Side-chain replacements in a minibinder against a FeoA-like protein

The target is a bacterial protein containing a FeoA-like domain, a small fold associated with ferrous iron transport. Its binding site runs across a set of β-strands and onto the adjoining helices and loops.

Target sequence: MLTLADLRIGEHGEITGFTDEILSLKLLEMGCLPGTEVILTHHAPFGDPIALKVSGYTLTMRREEAATIQIKRK

Starting sequence of the 80-residue binder: SPEELLRAVRAIARGFVAFLKEFIKTVEDEKERKRAQRALEDFKRRVEEARSAREIIRAVKEFNRRTNHPIFFGRADLLQ

Here is the predicted structure of the unmutated complex.
């Protein structure tokens, strides 16, 4: 199963689901819906946190949270 | 304990501050970059001055309101 944490810089993914019910509520509020395209654009030198382009804005999060977001590669 | 929670949440917030300091430099639009830099300076100050995890969570919400580069402070919100 692929997650947002598996993307490399420049790779595109499509959100397919979530593995953390509580975090998913907050992610939905921020526009991270199933079917939404996300692009990994940046990360810190040690890989955490990361920056994602989603719905026209940049969202930053820790890789630990990104791992709760299921994707398929595009 | 409240003290342990504050330390953990502050450490997470400091990681975002360090990352955003470098990331915001790459924002091409000068007005948005300067706005984000000012918001980040305020966020950093509130993180260092906070006396509770709740104060840091409030600082994250204010930073997100002021910029187009929001932080998802997911699991840190759950530590309260």
């Amino acid at each position: 199963m692929l997650t947002l944490a598996d993307l490399r810089i420049g790779e595109h993914g499509e959100i397919t689901g979530f593995t953390d019910e509580i975090l998913s509520l907050k992610l939905l509020e921020m526009g991270c819906l199933p079917g939404t395209e996300v692009i990994l654009t940046h990360h810190a030198p040690f890989g955490d946190p990361i920056a994602l382009k989603v719905s026209g804005y940049t969202l930053t999060m820790r890789r630990e949270e990104a791992a709760t977001i299921q994707i398929k590669r595009k | 304990s409240p003290e342990e929670l504050l330390r953990a949440v502050r450490a997470i917030a400091r990681g975002f501050v360090a990352f955003l300091k470098e990331f915001i430099k790459t924002v091409e639009d000068e007005k948005e970059r300067k706005r984000a830099q000012r918001a980040l300076e305020d966020f950093k100050r509130r993180v260092e001055e906070a006396r509770s995890a709740r104060e840091i969570i409030r600082a994250v919400k204010e930073f997100n309101r002021r910029t187009n580069h929001p932080i998802f402070f997911g699991r840190a919100d759950l530590l309260q």

All structures and binding outcomes described here are computed, and none is measured. In the starting complex, the binder's first helix lays I12, F16, F19 and F23 against the target's strands and loops. A short binder strand pairs with the backbone of target T60 and places its own F72 among target L23, K26, L27 and M30, while the binder's fourth helix lies by target D20, I22, L23 and K26. Each mutant is compared with the parent, the best design at that point.

(1) F19Q alters a first-helix phenylalanine that rests against target H42, H43, A44, P49, I50, A51 and T60. Provided this replacement is present, the binder's hold on the target is predicted to loosen greatly, and the parent is kept. The mutant has no reliably modeled binding position. A polar amide is probably a poor substitute for a ring covering alanine, proline and isoleucine.

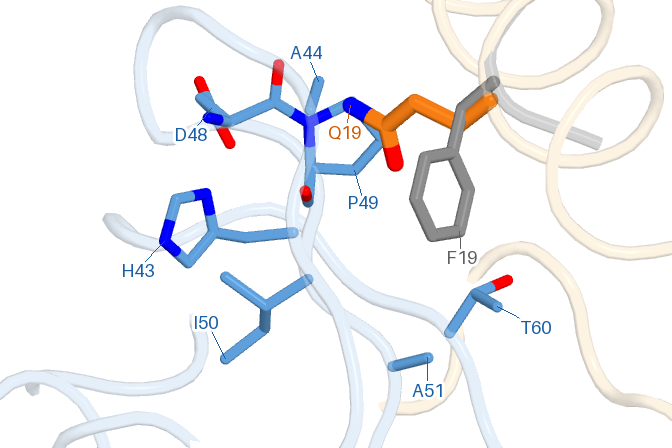
F19Q overlaid on the parent's pose, with the old side chain gray, the new one orange, and target residues including H43, P49 and T60 blue. In every panel, a dashed line is a polar contact in that particular model; the discussion ignores those that don't recur across predictions.

(2) F23Q lies one helical turn further on, where the phenylalanine touches target H42 and T58. Introducing it is expected to lower binding sharply, so it is set aside. The bound arrangement is again uncertain, but glutamine plausibly lacks the broad, flat face that covers these strand residues.

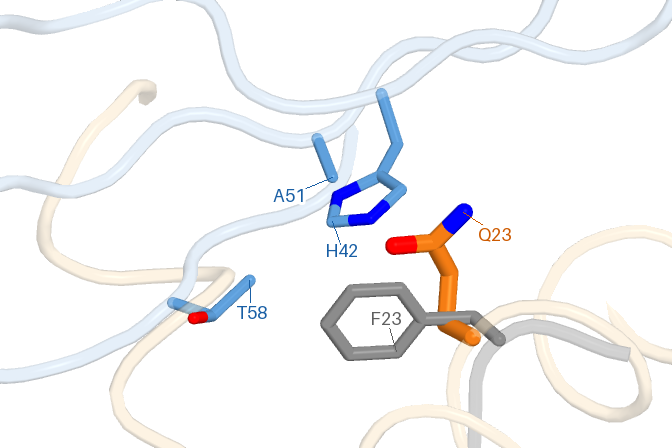
F23Q overlaid on the parent's pose beside target H42, A51 and T58.

(3) F19Y adds a hydroxyl to the ring lying among target H42, A44, P49 and their neighbors. As modeled, it appears to impair binding severely, and the parent stands. No dependable complex emerges. Taken with F19Q, the result suggests that this patch disfavors polar groups, although the extra length may also crowd it.

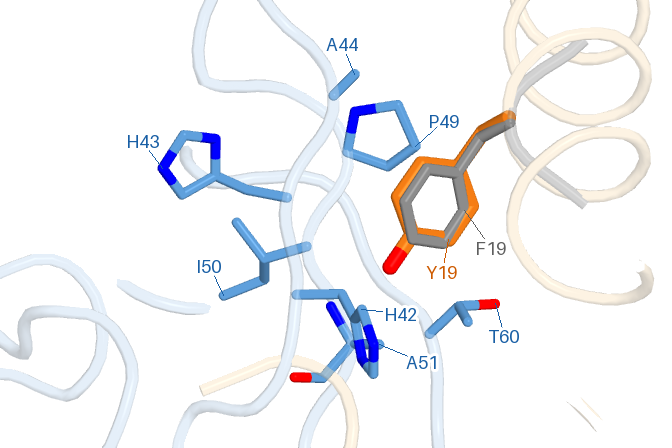
F19Y overlaid on the parent's pose among target residues including H42, A44, P49 and T60.

(4) G15M puts a long side chain on a first-helix position that only grazes target P49. With methionine present, the predicted hold becomes far weaker, and the replacement is dropped. The mutant cannot be placed on the target with confidence, and the parent's contacts do not explain the loss.

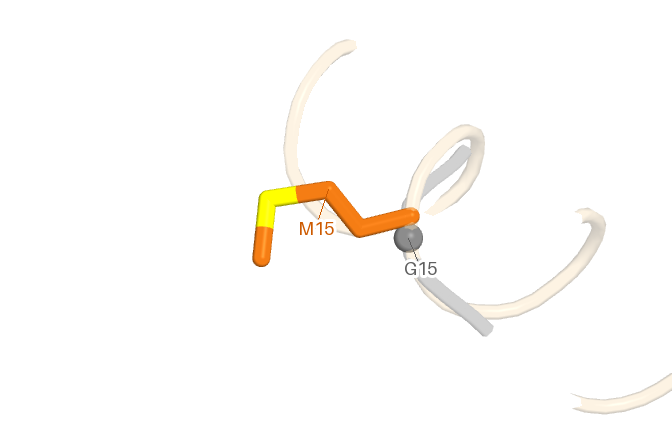
G15M overlaid on the parent's pose, with no target residue near enough to be drawn.

(5) P70K changes the binder's strand, where proline touches target M30, Y57 and L59 and hydrogen-bonds through its backbone to target T60. Introducing lysine is predicted to raise binding, and this mutant becomes the parent. K70 gives up the M30 and L59 contacts, remains against Y57, and pairs backbone to backbone with both T58 and T60 of the target. Proline has no amide hydrogen to donate, so the gain probably reflects fuller strand pairing more than the added charge.

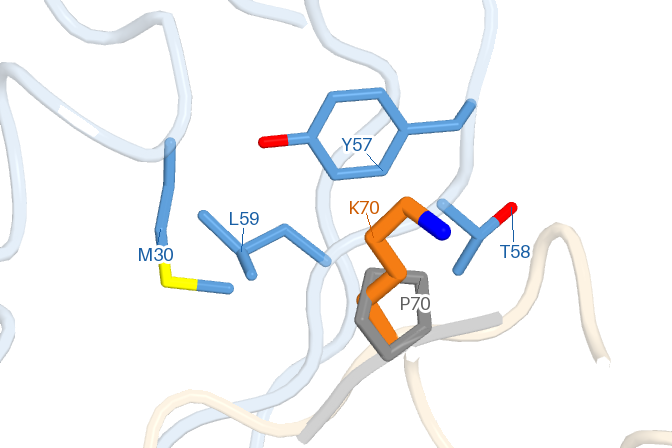
P70K beside target M30, Y57, T58 and L59.

(6) H69I replaces the preceding strand residue, which lies against target T58. In the model it appears to enhance binding, and it is carried forward with P70K. Isoleucine keeps that contact. Elsewhere, binder F23 reaches target A51, binder N68 hydrogen-bonds to the backbone of target G56, and the binder's K70 backbone gains a bond to target T60, although binder F72 loses target L59. A β-branched residue favors an extended backbone and may steady the paired strand.

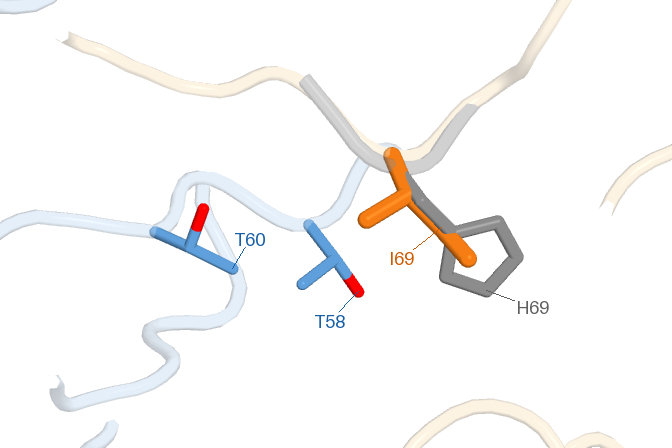
H69I beside target T58 and T60.

(7) F23Y adds a hydroxyl to the first-helix ring now touching target H42, A51 and T58. Provided tyrosine is present, binding is expected to hold at about the same level, so the parent is unchanged. Y23 keeps these contacts and hydrogen-bonds to target T58. Set beside F23Q, this suggests that the ring matters, while the new bond may only repay the cost of taking the hydroxyl out of water.

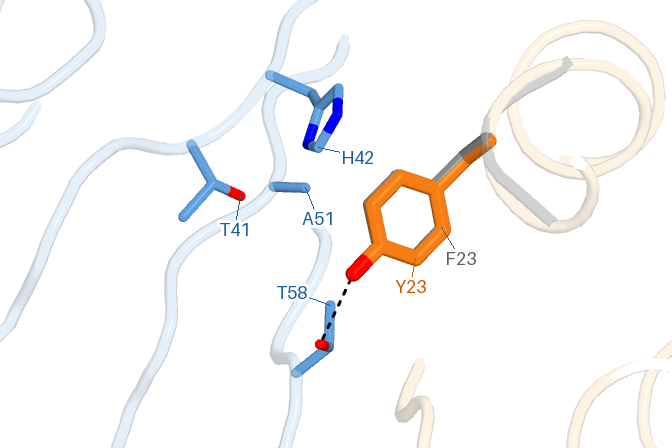
F23Y beside target T41, H42, A51 and T58.

(8) F16V shortens a first-helix side chain that spans target P49, T60, M61 and R62. Introducing valine lowers computed binding greatly, and phenylalanine is retained. V16 makes no persistent contact with the target, and a hydrogen bond from the binder's K70 backbone to target T60 disappears. Valine seems too short to fill the space between the helix and the target.

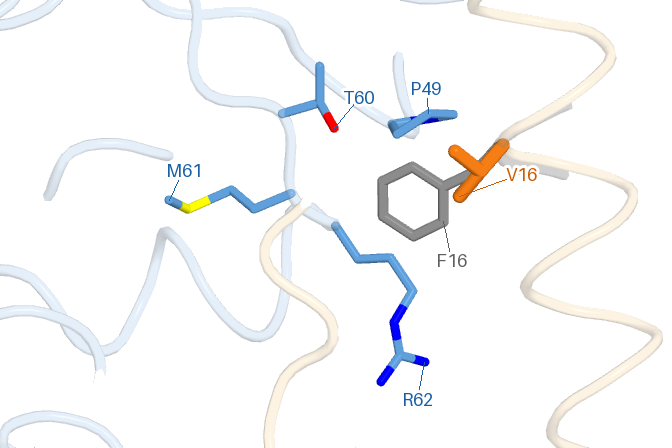
F16V beside target P49, T60, M61 and R62.

(9) G15E places an acid at the glycine that brushes target P49. The modeled replacement appears to leave binding essentially unaffected and is not kept. E15 lies against target P49 and forms a salt bridge with target R62, perhaps too exposed to water to add much. Glycine is evidently not required here, so a simple lack of room is an unlikely explanation for G15M.

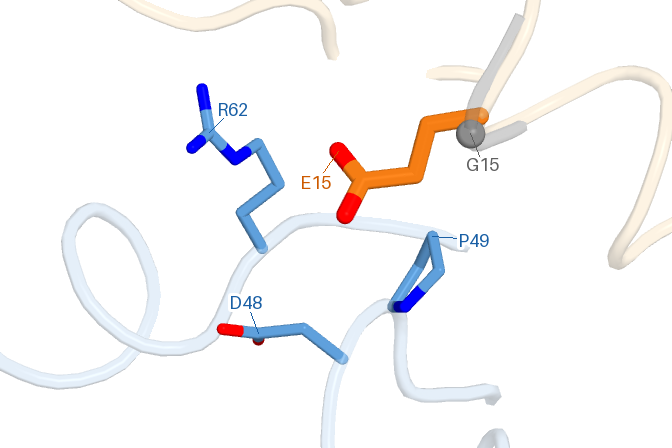
G15E beside target D48, P49 and R62.

(10) I12Y enlarges a first-helix residue that leans on target R62. With tyrosine in place, the predicted hold stays much the same, and the parent remains. Y12 still touches R62 and hydrogen-bonds to target E65, but binder F16 loses contact with target P49. The gain and the loss may cancel.

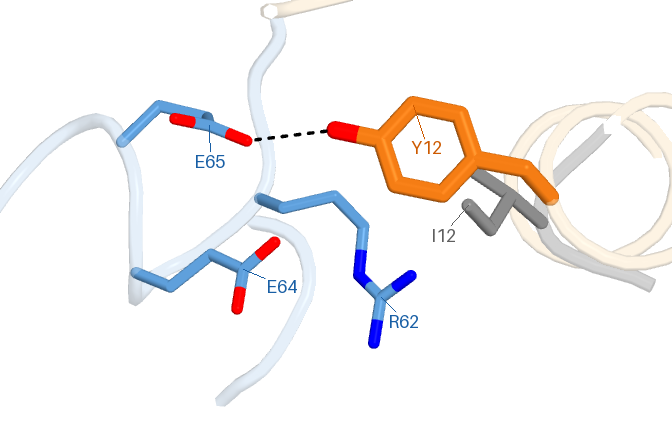
I12Y beside target R62, E64 and E65.

(11) F19V puts a small nonpolar residue in place of the ring covering the patch around target A44, P49 and A51. Introducing it is predicted to leave binding about intact, and it is not adopted. V19 keeps all of the ring's partners except A51. Binder T26 gains a hydrogen bond to target H42, while binder F23 loses target A51 and binder N68 loses target G56 and Y57. Nonpolar character seems to matter more here than size, though glutamine and tyrosine were tested in an earlier parent.

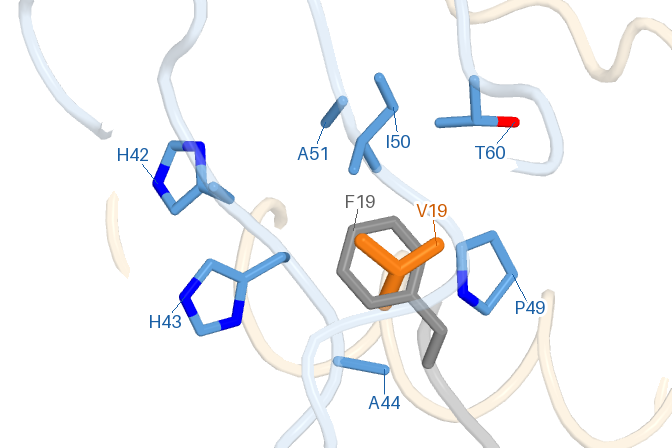
F19V among target residues including H42, A44, P49 and A51.

(12) K61R exchanges basic residues in the binder's third helix, at a position with no lasting target contact. This mutant, as modeled, appears to bind much as the parent does, and lysine stays. Arginine also fails to engage the target, which probably explains the indifference.

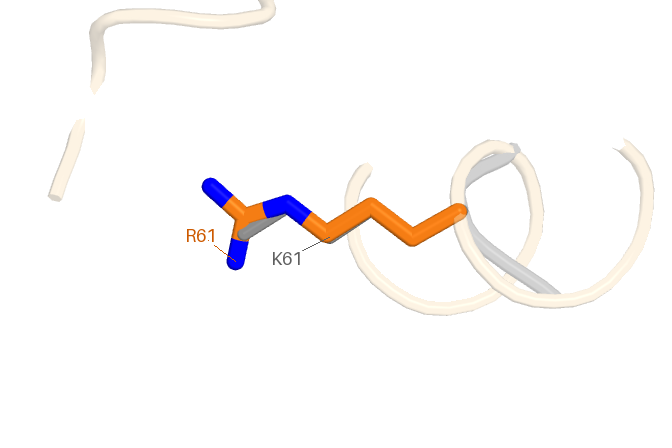
K61R, with no target residue near enough to be drawn.

(13) F73M alters a loop residue just beyond the binder's strand, where the ring only skims target E65. Provided methionine is present, the binder's hold is predicted to tighten, and the mutant becomes the parent. M73 has no consistent contact with the target, so the contacts leave this improvement unexplained.

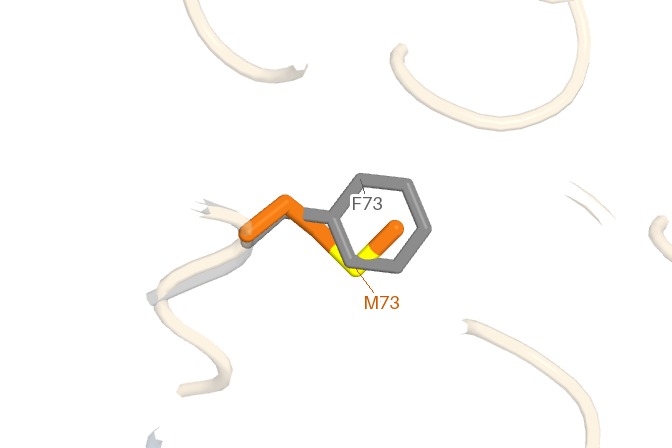
F73M, shown without target residues because none lies close enough.

(14) N64L makes a third-helix residue nonpolar where it marginally touches target M30. Introducing leucine is expected to lower binding, and asparagine is kept. L64 does not settle against the target. Binder K70 gains target L59 and binder R75 gains target I22, but binder F72 loses target L23. A shift in the seating of F72 may be responsible, though the evidence is indirect.

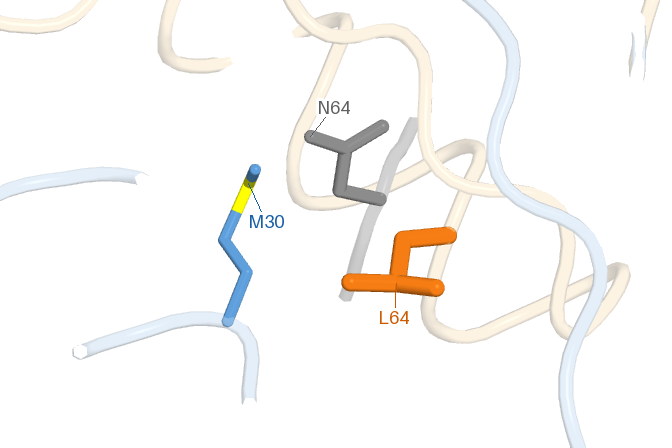
N64L beside target M30.

(15) G15V adds a short, branched side chain at the glycine bordering target P49. In the model it appears to leave binding largely unaffected, and the parent is retained. V15 rests on P49, as glutamate does, suggesting that more contact with this proline is worth little.

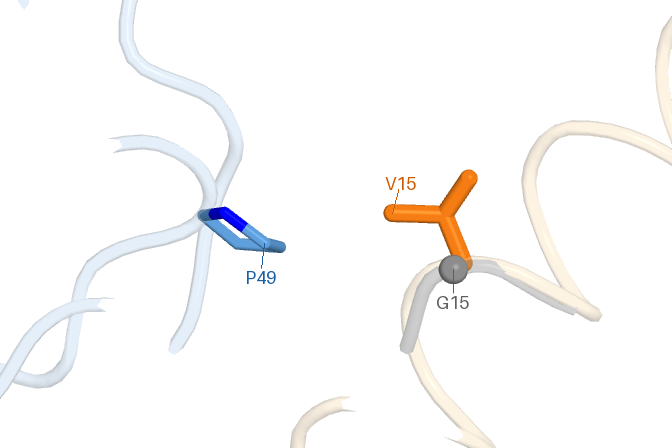
G15V beside target P49.

(16) R75P removes a fourth-helix arginine that forms a salt bridge with target D20 and touches target L23. With proline present, predicted binding holds roughly level, and the replacement is not carried forward. P75 keeps the L23 contact without the salt bridge, which implies that this charge pair contributes little or that proline's rigidity offsets its loss.

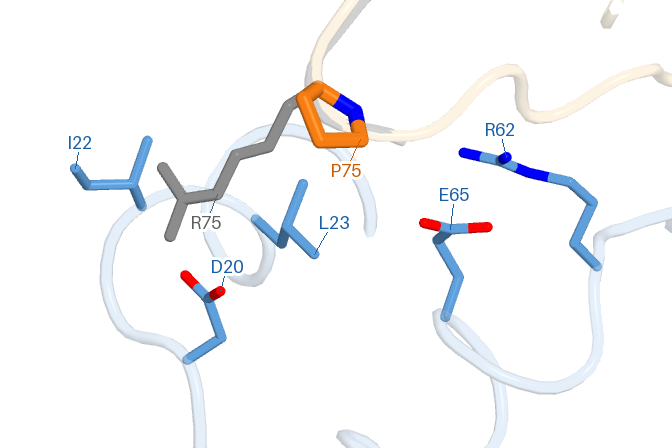
R75P beside target residues including D20, I22 and L23.

The best design in the series is H69I/P70K/F73M, which is predicted to bind far better than the starting design.

Its sequence: SPEELLRAVRAIARGFVAFLKEFIKTVEDEKERKRAQRALEDFKRRVEEARSAREIIRAVKEFNRRTNIKIFMGRADLLQ

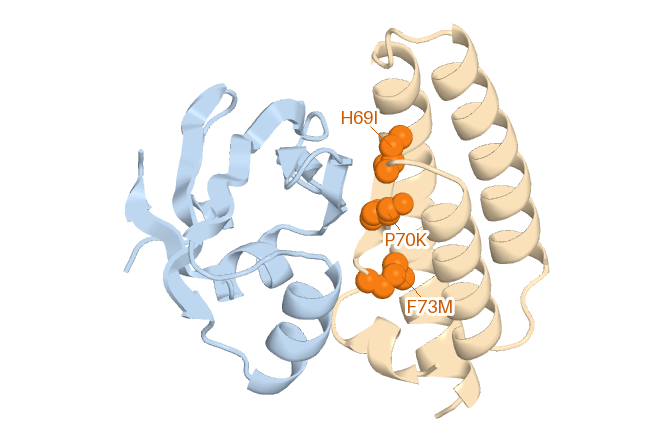
The whole final complex, with the target pale blue, the binder pale orange and the side chains of H69I/P70K/F73M as orange spheres.

The predictions favor a binder that combines a nonpolar helical face with a well-paired strand. On the helix, position 16 favors a large side chain such as phenylalanine, reaching target P49 and T60 through R62. Position 19 accepts phenylalanine or valine, and position 23 favors an aromatic ring over target H42 and T58. On the strand, the preference is for isoleucine at 69 and, at 70, a residue such as lysine whose backbone can pair with target T58 and T60. Binder F72 covers the nonpolar patch around target L23, L27 and M30, although no mutant tests it. Methionine is favored over phenylalanine at 73 for reasons that remain unclear.

The same predictions argue against glutamine or tyrosine at binder position 19, glutamine at 23, valine at 16, methionine at 15, leucine at 64 and proline at 70. Added side-chain hydrogen bonds or salt bridges from positions 12, 15 and 23 are tolerated but bring no clear computed gain in binding.